The target was a ribonuclease PIN domain-containing protein from Candidatus Thorarchaeota.

Target sequence: MPRIYILDTGVLVSTWTDKKVESLFVTTPNIIDEVRNRLSRFRAETLFLLEKMEERTPREDDVRRVESASTSSGDRSELSQNDIEIIALALTISGESSDVTLVSTDFAVLNTASHLGLKILDPNKKFGQEITWVMKCPACNYKSKAPTRETECPVCGTEMRRSPLKKRKIR

Starting minibinder sequence: NPRRMRRRERERERRLRREWRELLRQMAELLKEDPDEPEYLRMILRVQEIMTLEDTVRWLRRLLVEIRREAAARRAQ

Predicted complex (target, then binder):
Amino acid sequence: MPRIYILDTGVLVSTWTDKKVESLFVTTPNIIDEVRNRLSRFRAETLFLLEKMEERTPREDDVRRVESASTSSGDRSELSQNDIEIIALALTISGESSDVTLVSTDFAVLNTASHLGLKILDPNKKFGQEITWVMKCPACNYKSKAPTRETECPVCGTEMRRSPLKKRKIR
Amino acid sequence: NPRRMRRRERERERRLRREWRELLRQMAELLKEDPDEPEYLRMILRVQEIMTLEDTVRWLRRLLVEIRREAAARRAQ
């Protein structure tokens, strides 16, 4: 059984896959559509033709699970719909196979995936802590007690910024 | 005529891409049961990163002939 790597756009536009040719790569059609660079599209097509890459769509239930988890982690505002879908695809495929890893350089993607218990890999080796994000007002020191999508301070109306509530080291 | 030259260049590129796809499909089929498949795949990906499409197609033609020749030699033994 080959290892399965789930790839986001950032990984597809890099040469990361060159080091993992014994593996199977999986992504979504929408992620493939985001790849615009001619060389990167050429590389992706090569992987498809060599039967090393597949396109799949996540289950709707798994999309909803990711939306919920990203709200609970405080990442939701940082994730595009395509980000939600690629994390959801990792959930879908992890339910079918045991050796599945989501590869990304986007900290919000990695953070949300970590909260969901998915295996993750940061090619840059910079993601080392799972964070639960809350909102803090820079003007008046208000800090939300839990993750929120509200961007304006309820006390003074100033645009709030993310602040860590909890951190957990990744092993 | 610049339009006509640009059209000829696009047609040539389309022909090269069609041949490239066909060569890769044949390569994938030949390598399915080859224990050296990972090594060939790494080589193909590397060549495509550093060569033009035209040079890649030329190189793939040669590689395919060699793999077929080796396969035929194994069957004859």

Nothing was measured in an assay; all structures and effects on binding were predicted by a model.

## Trial 1: A28L

The substitution A28L, in helix 1 of the binder, left predicted binding about steady. Alanine had rested against target L50, and the longer leucine also reached target E51. This extra reach, accompanied by contact shifts elsewhere, brought no net benefit. The starting design remained the parent, the best design so far and the basis for the next trial.

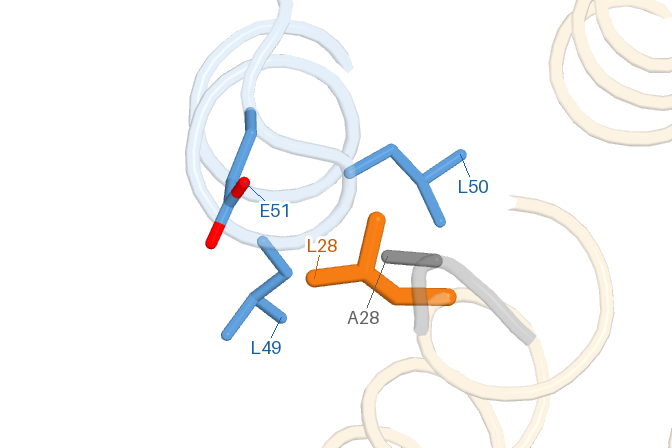
A28L is shown near target L49, L50 and E51, with the old side chain gray, the new one orange and target residues blue. Throughout, dashed lines are the polar contacts of just the one model drawn; the text goes by what most predictions agree on, which may be fewer bonds.

## Trial 2: W20L/E49K

By the model's reckoning, W20L/E49K was a far weaker binder than the parent. Binder W20, in helix 1, had packed against target F42, E45, T46 and L49, while binder E49, in helix 2, formed a salt bridge with target R43. The variant could not be placed reliably on the target. Lost aromatic packing, repulsion between lysine and arginine, or both could have been responsible.

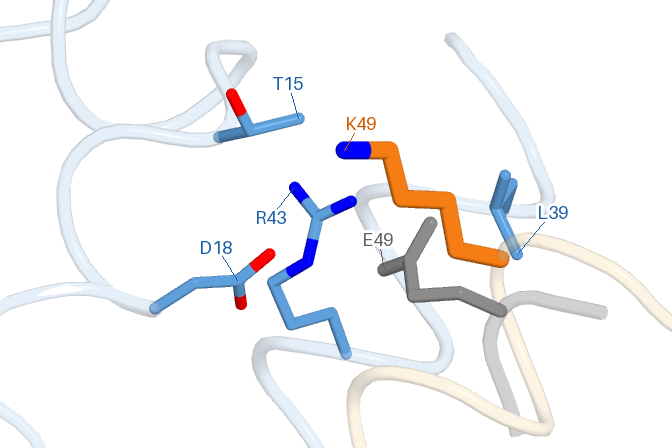
E49K is shown with target T15, D18, L39 and R43.

## Trial 3: W20F

Once W20F was introduced alone, the predicted interaction weakened sharply, and no dependable binding arrangement emerged. Phenylalanine is aromatic, but its single ring probably could not cover the surface that tryptophan had spanned between target F42 and L49.

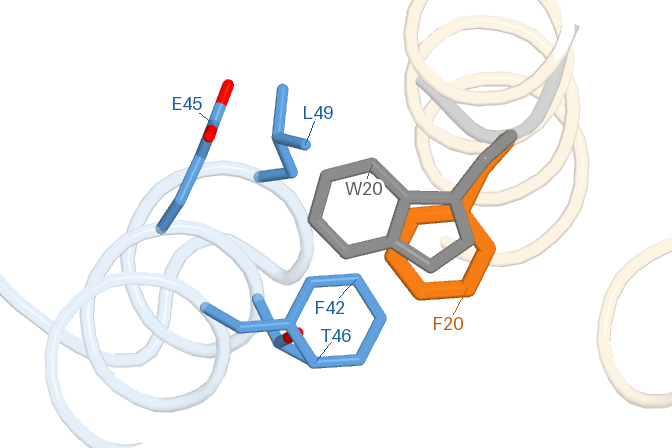
W20F is laid onto the parent's pose beside target F42, E45, T46 and L49.

## Trial 4: R17E/P38V

The pair R17E/P38V left the modelled interaction essentially unchanged. In binder helix 1, position 17 exchanged a salt bridge with target E45 for packing against target F42. In helix 2, valine touched target E22 as proline had. The salt bridge therefore seemed dispensable, although the substitutions might have offset each other. Neither was kept.

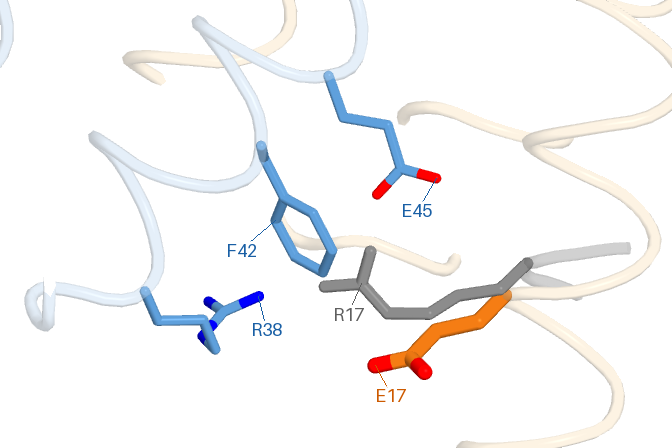
R17E is shown with target R38, F42 and E45.

## Trial 5: K32E

The charge reversal K32E pushed predicted binding downward. This helix 1 lysine had only grazed target E51, yet the variant's placement became uncertain. A glutamate facing another glutamate may have been repelled, since charges can interact without close packing.

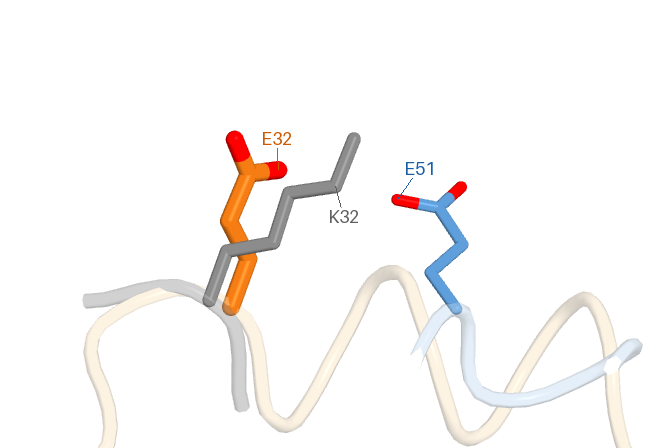
K32E is shown with target E51.

## Trial 6: R21A/R42N

As a result of R21A/R42N, predicted affinity fell steeply. Binder R21, in helix 1, had lain against target E45 and L49 and paired with the glutamate's charge. Binder R42, in helix 2, had touched target V21 and formed a salt bridge with target E22. The variant gave no reliable complex. Its short, neutral side chains plausibly sacrificed both reach and attraction, but their separate costs were unknown.

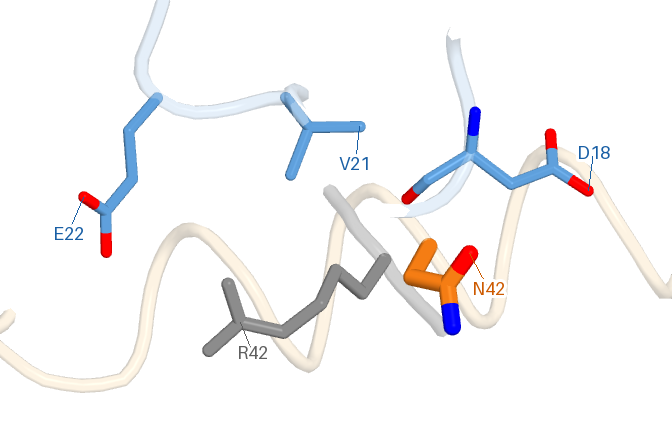
R42N is shown with target D18, V21 and E22.

## Trial 7: E13N/P38E

With E13N/P38E in the binder, predicted binding worsened. Binder E13, in helix 1, had brushed target R38, and binder P38 had rested on target E22. The new contacts could not be assigned with confidence. Placing an acid beside target E22 may have been unfavorable, as may removing one near target R38.

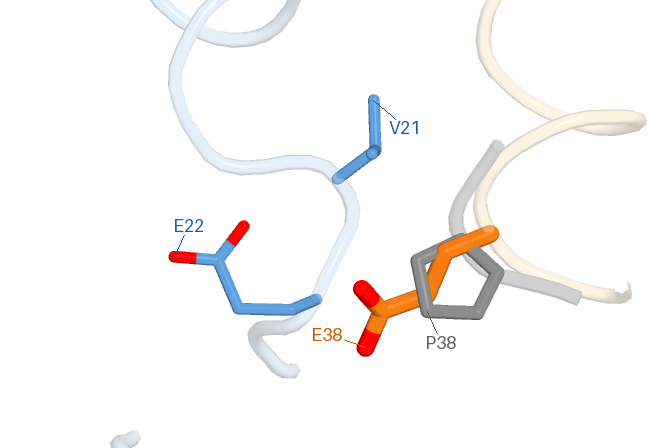
P38E is shown with target V21 and E22.

## Trial 8: L24M

The model judged L24M, in helix 1, a stronger binder than the parent. Methionine retained leucine's contacts with target T46 and L49 and added target L50, suggesting that its flexible chain suited this largely nonpolar patch. Elsewhere, binder E37 gained a salt bridge with target K52, while binder R21 and R25 lost contact with target L49. This variant became the parent.

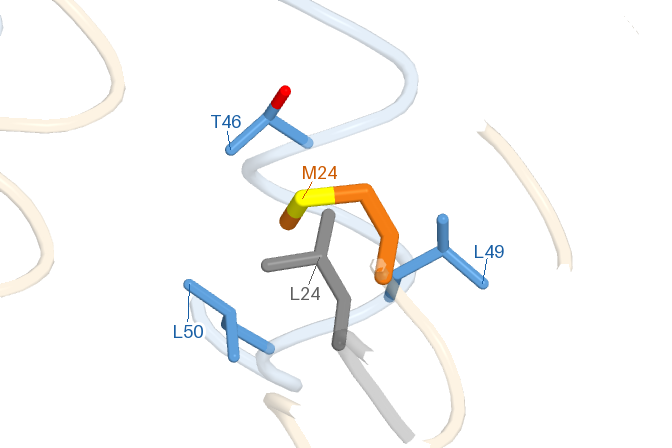
L24M is shown with target T46, L49 and L50.

## Trial 9: R42I

Once R42I was introduced, the computed interaction weakened. Isoleucine packed against target V21, just as arginine did in this parent, although binder R17 lost a contact with target F42. The local contacts did not explain the decline. Removing positive charge near the acidic target residues D18 and E22 was one possible cause.

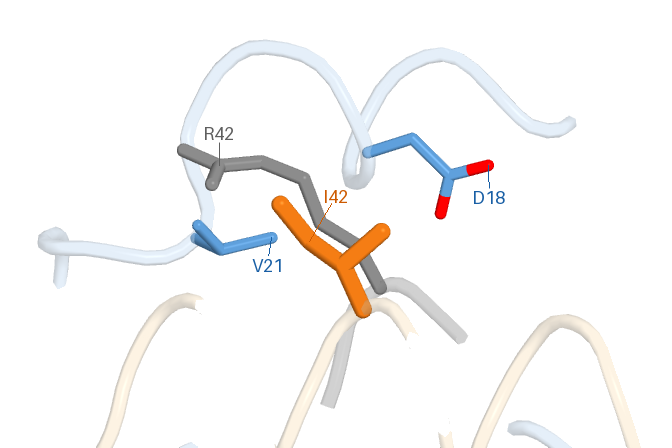
R42I is shown with target D18 and V21.

## Trial 10: P38A

The substitution P38A greatly weakened the predicted interaction. Proline had sat against target E22, whereas the alanine variant had no well-defined placement. Because valine had been tolerated here alongside R17E, the likelier problem was alanine's small size rather than a strict need for proline's ring.

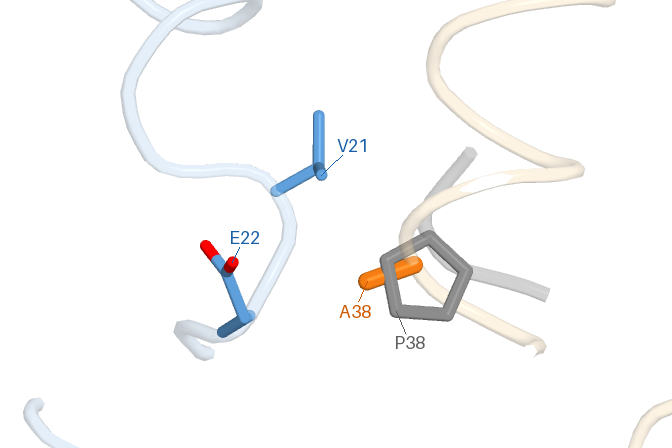
P38A is shown with target V21 and E22.

## Trial 11: W20T

The substitution W20T drove predicted binding far downward. Tryptophan had covered target F42, E45 and L49 in this parent, and with threonine the model found no convincing complex. Like the earlier leucine and phenylalanine variants, this one suggested that the site needed a broad side chain.

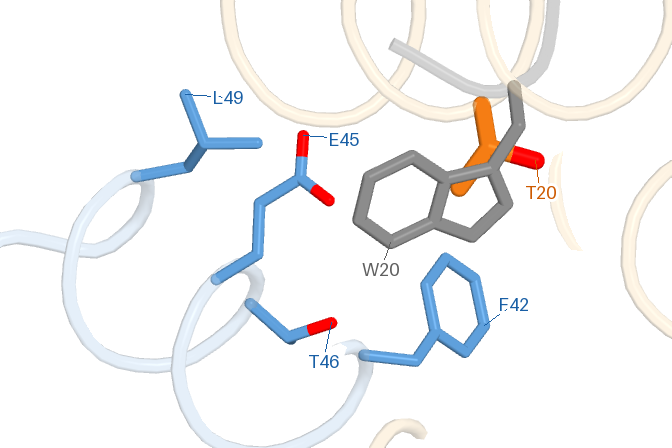
W20T is shown with target F42, E45, T46 and L49.

## Trial 12: L53I

After L53I, in binder helix 3, predicted affinity roughly held. Both isomers packed against target F42, so this hydrophobic contact appeared tolerant of a change in branching. The parent was retained.

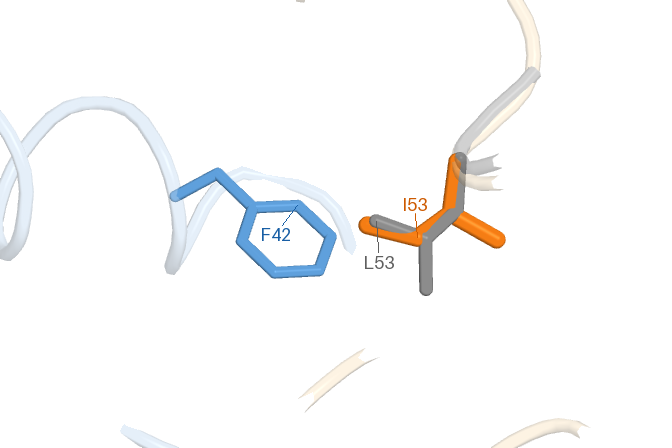
L53I is shown with target F42.

## Trial 13: L41I

With L41I in binder helix 2, predicted binding improved. Isoleucine kept the contacts with target V21, L50 and K52 but gave up target L47. Meanwhile, binder W20, R21 and M27 gained contacts with target T46, L49 and L50, respectively. Branching closer to the backbone may thus have let the neighboring binder helix settle more snugly. L41I was carried forward with L24M.

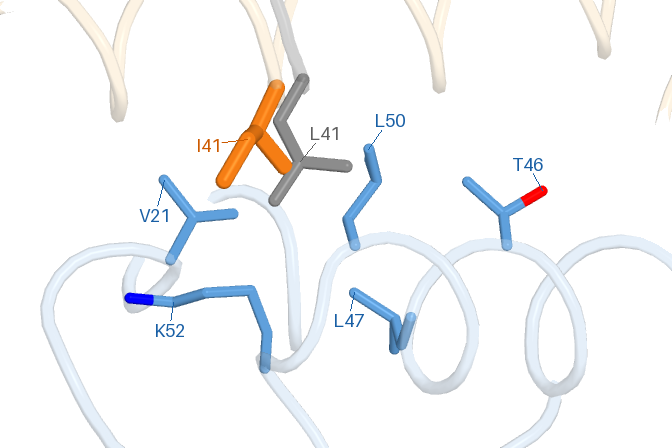
L41I is shown with target V21, T46, L47, L50 and K52.

## Trial 14: M24L/D55E

By the model's estimate, M24L/D55E bound more strongly than the parent. The restored leucine touched target T46, L49 and L50, as methionine had, so methionine was apparently no longer needed to reach the last of these. Binder position 55, in helix 3, made no persistent target contact before or after. Binder E13 gained a salt bridge with target R38, while binder R17 traded proximity to target R41 for proximity to target R38.

These contacts did not clearly explain the gain, and neither substitution could be credited alone. Both passed into the new parent.

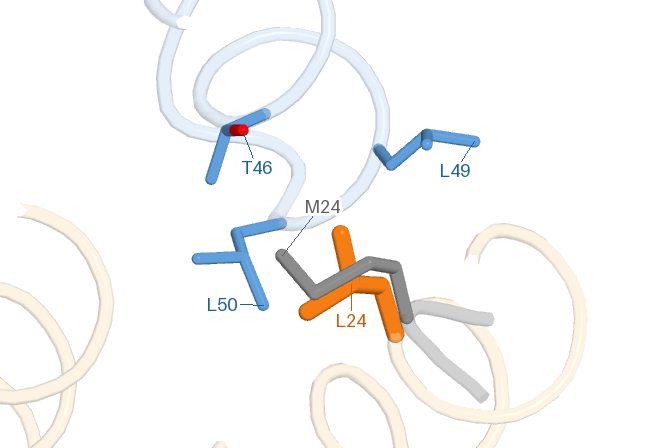
M24L is shown with target T46, L49 and L50.

## Trial 15: E37L

Once E37L was introduced in helix 2, the predicted interaction weakened markedly. Glutamate had formed a salt bridge with target K52, whereas leucine found no lasting partner. Binder L24 also lost its contact with target L50, and binder K32 its salt bridge with target E51. The charge pair had probably helped hold this part of the interface in place, and the substitution was not kept.

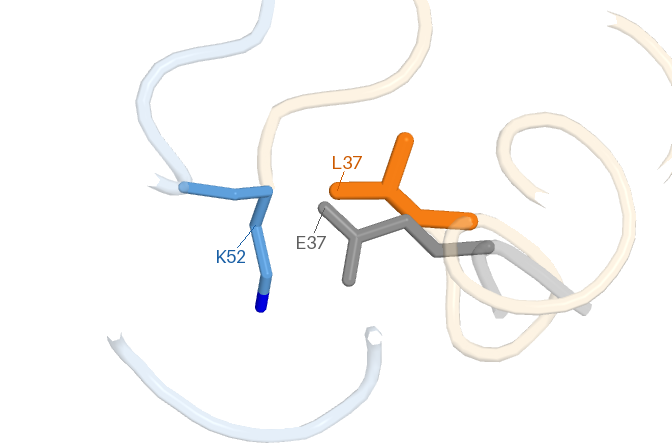
E37L is shown with target K52.

## The final design

The best design was that of trial 14, which was predicted to bind far better than the start. With position 24 back to leucine, it differed from the starting binder only by L41I/D55E.

Final sequence: NPRRMRRRERERERRLRREWRELLRQMAELLKEDPDEPEYIRMILRVQEIMTLEETVRWLRRLLVEIRREAAARRAQ

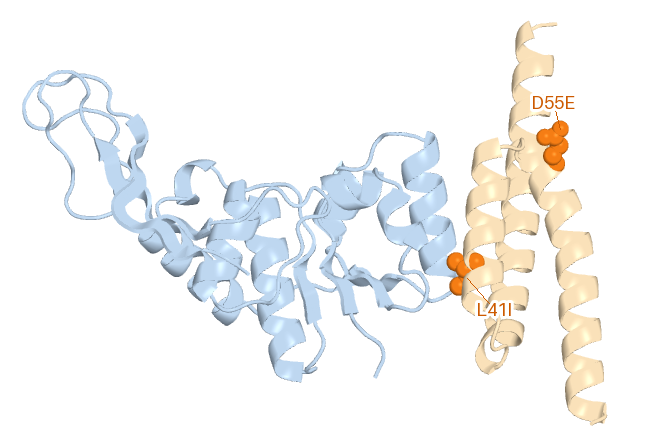
The whole final complex is shown with the target pale blue, the binder pale orange and the side chains that differ from the start as orange spheres.

The predictions favored a hydrophobic center laid against target F42, T46, L49 and L50. On the binder, this meant tryptophan at 20, leucine or methionine at 24 and isoleucine at 41, with either leucine or isoleucine at 53. Binder L45 added packing and binder Q48 hydrogen-bonded to target T46, although neither was varied.

Around this center, the favored design paired opposite charges: binder E13, R21, K32, E37 and E49 met target R38, E45, E51, K52 and R43, respectively. Single substitutions supported keeping binder K32, E37, P38 and R42, whereas the evidence for binder E13, R21, E49 and E55 came only from paired changes. The changes to avoid in the binder, according to the predictions, were shrinking W20, cutting P38 down to alanine, placing an acid at 32, and exchanging the charged side chains at 37 or 42 for nonpolar ones.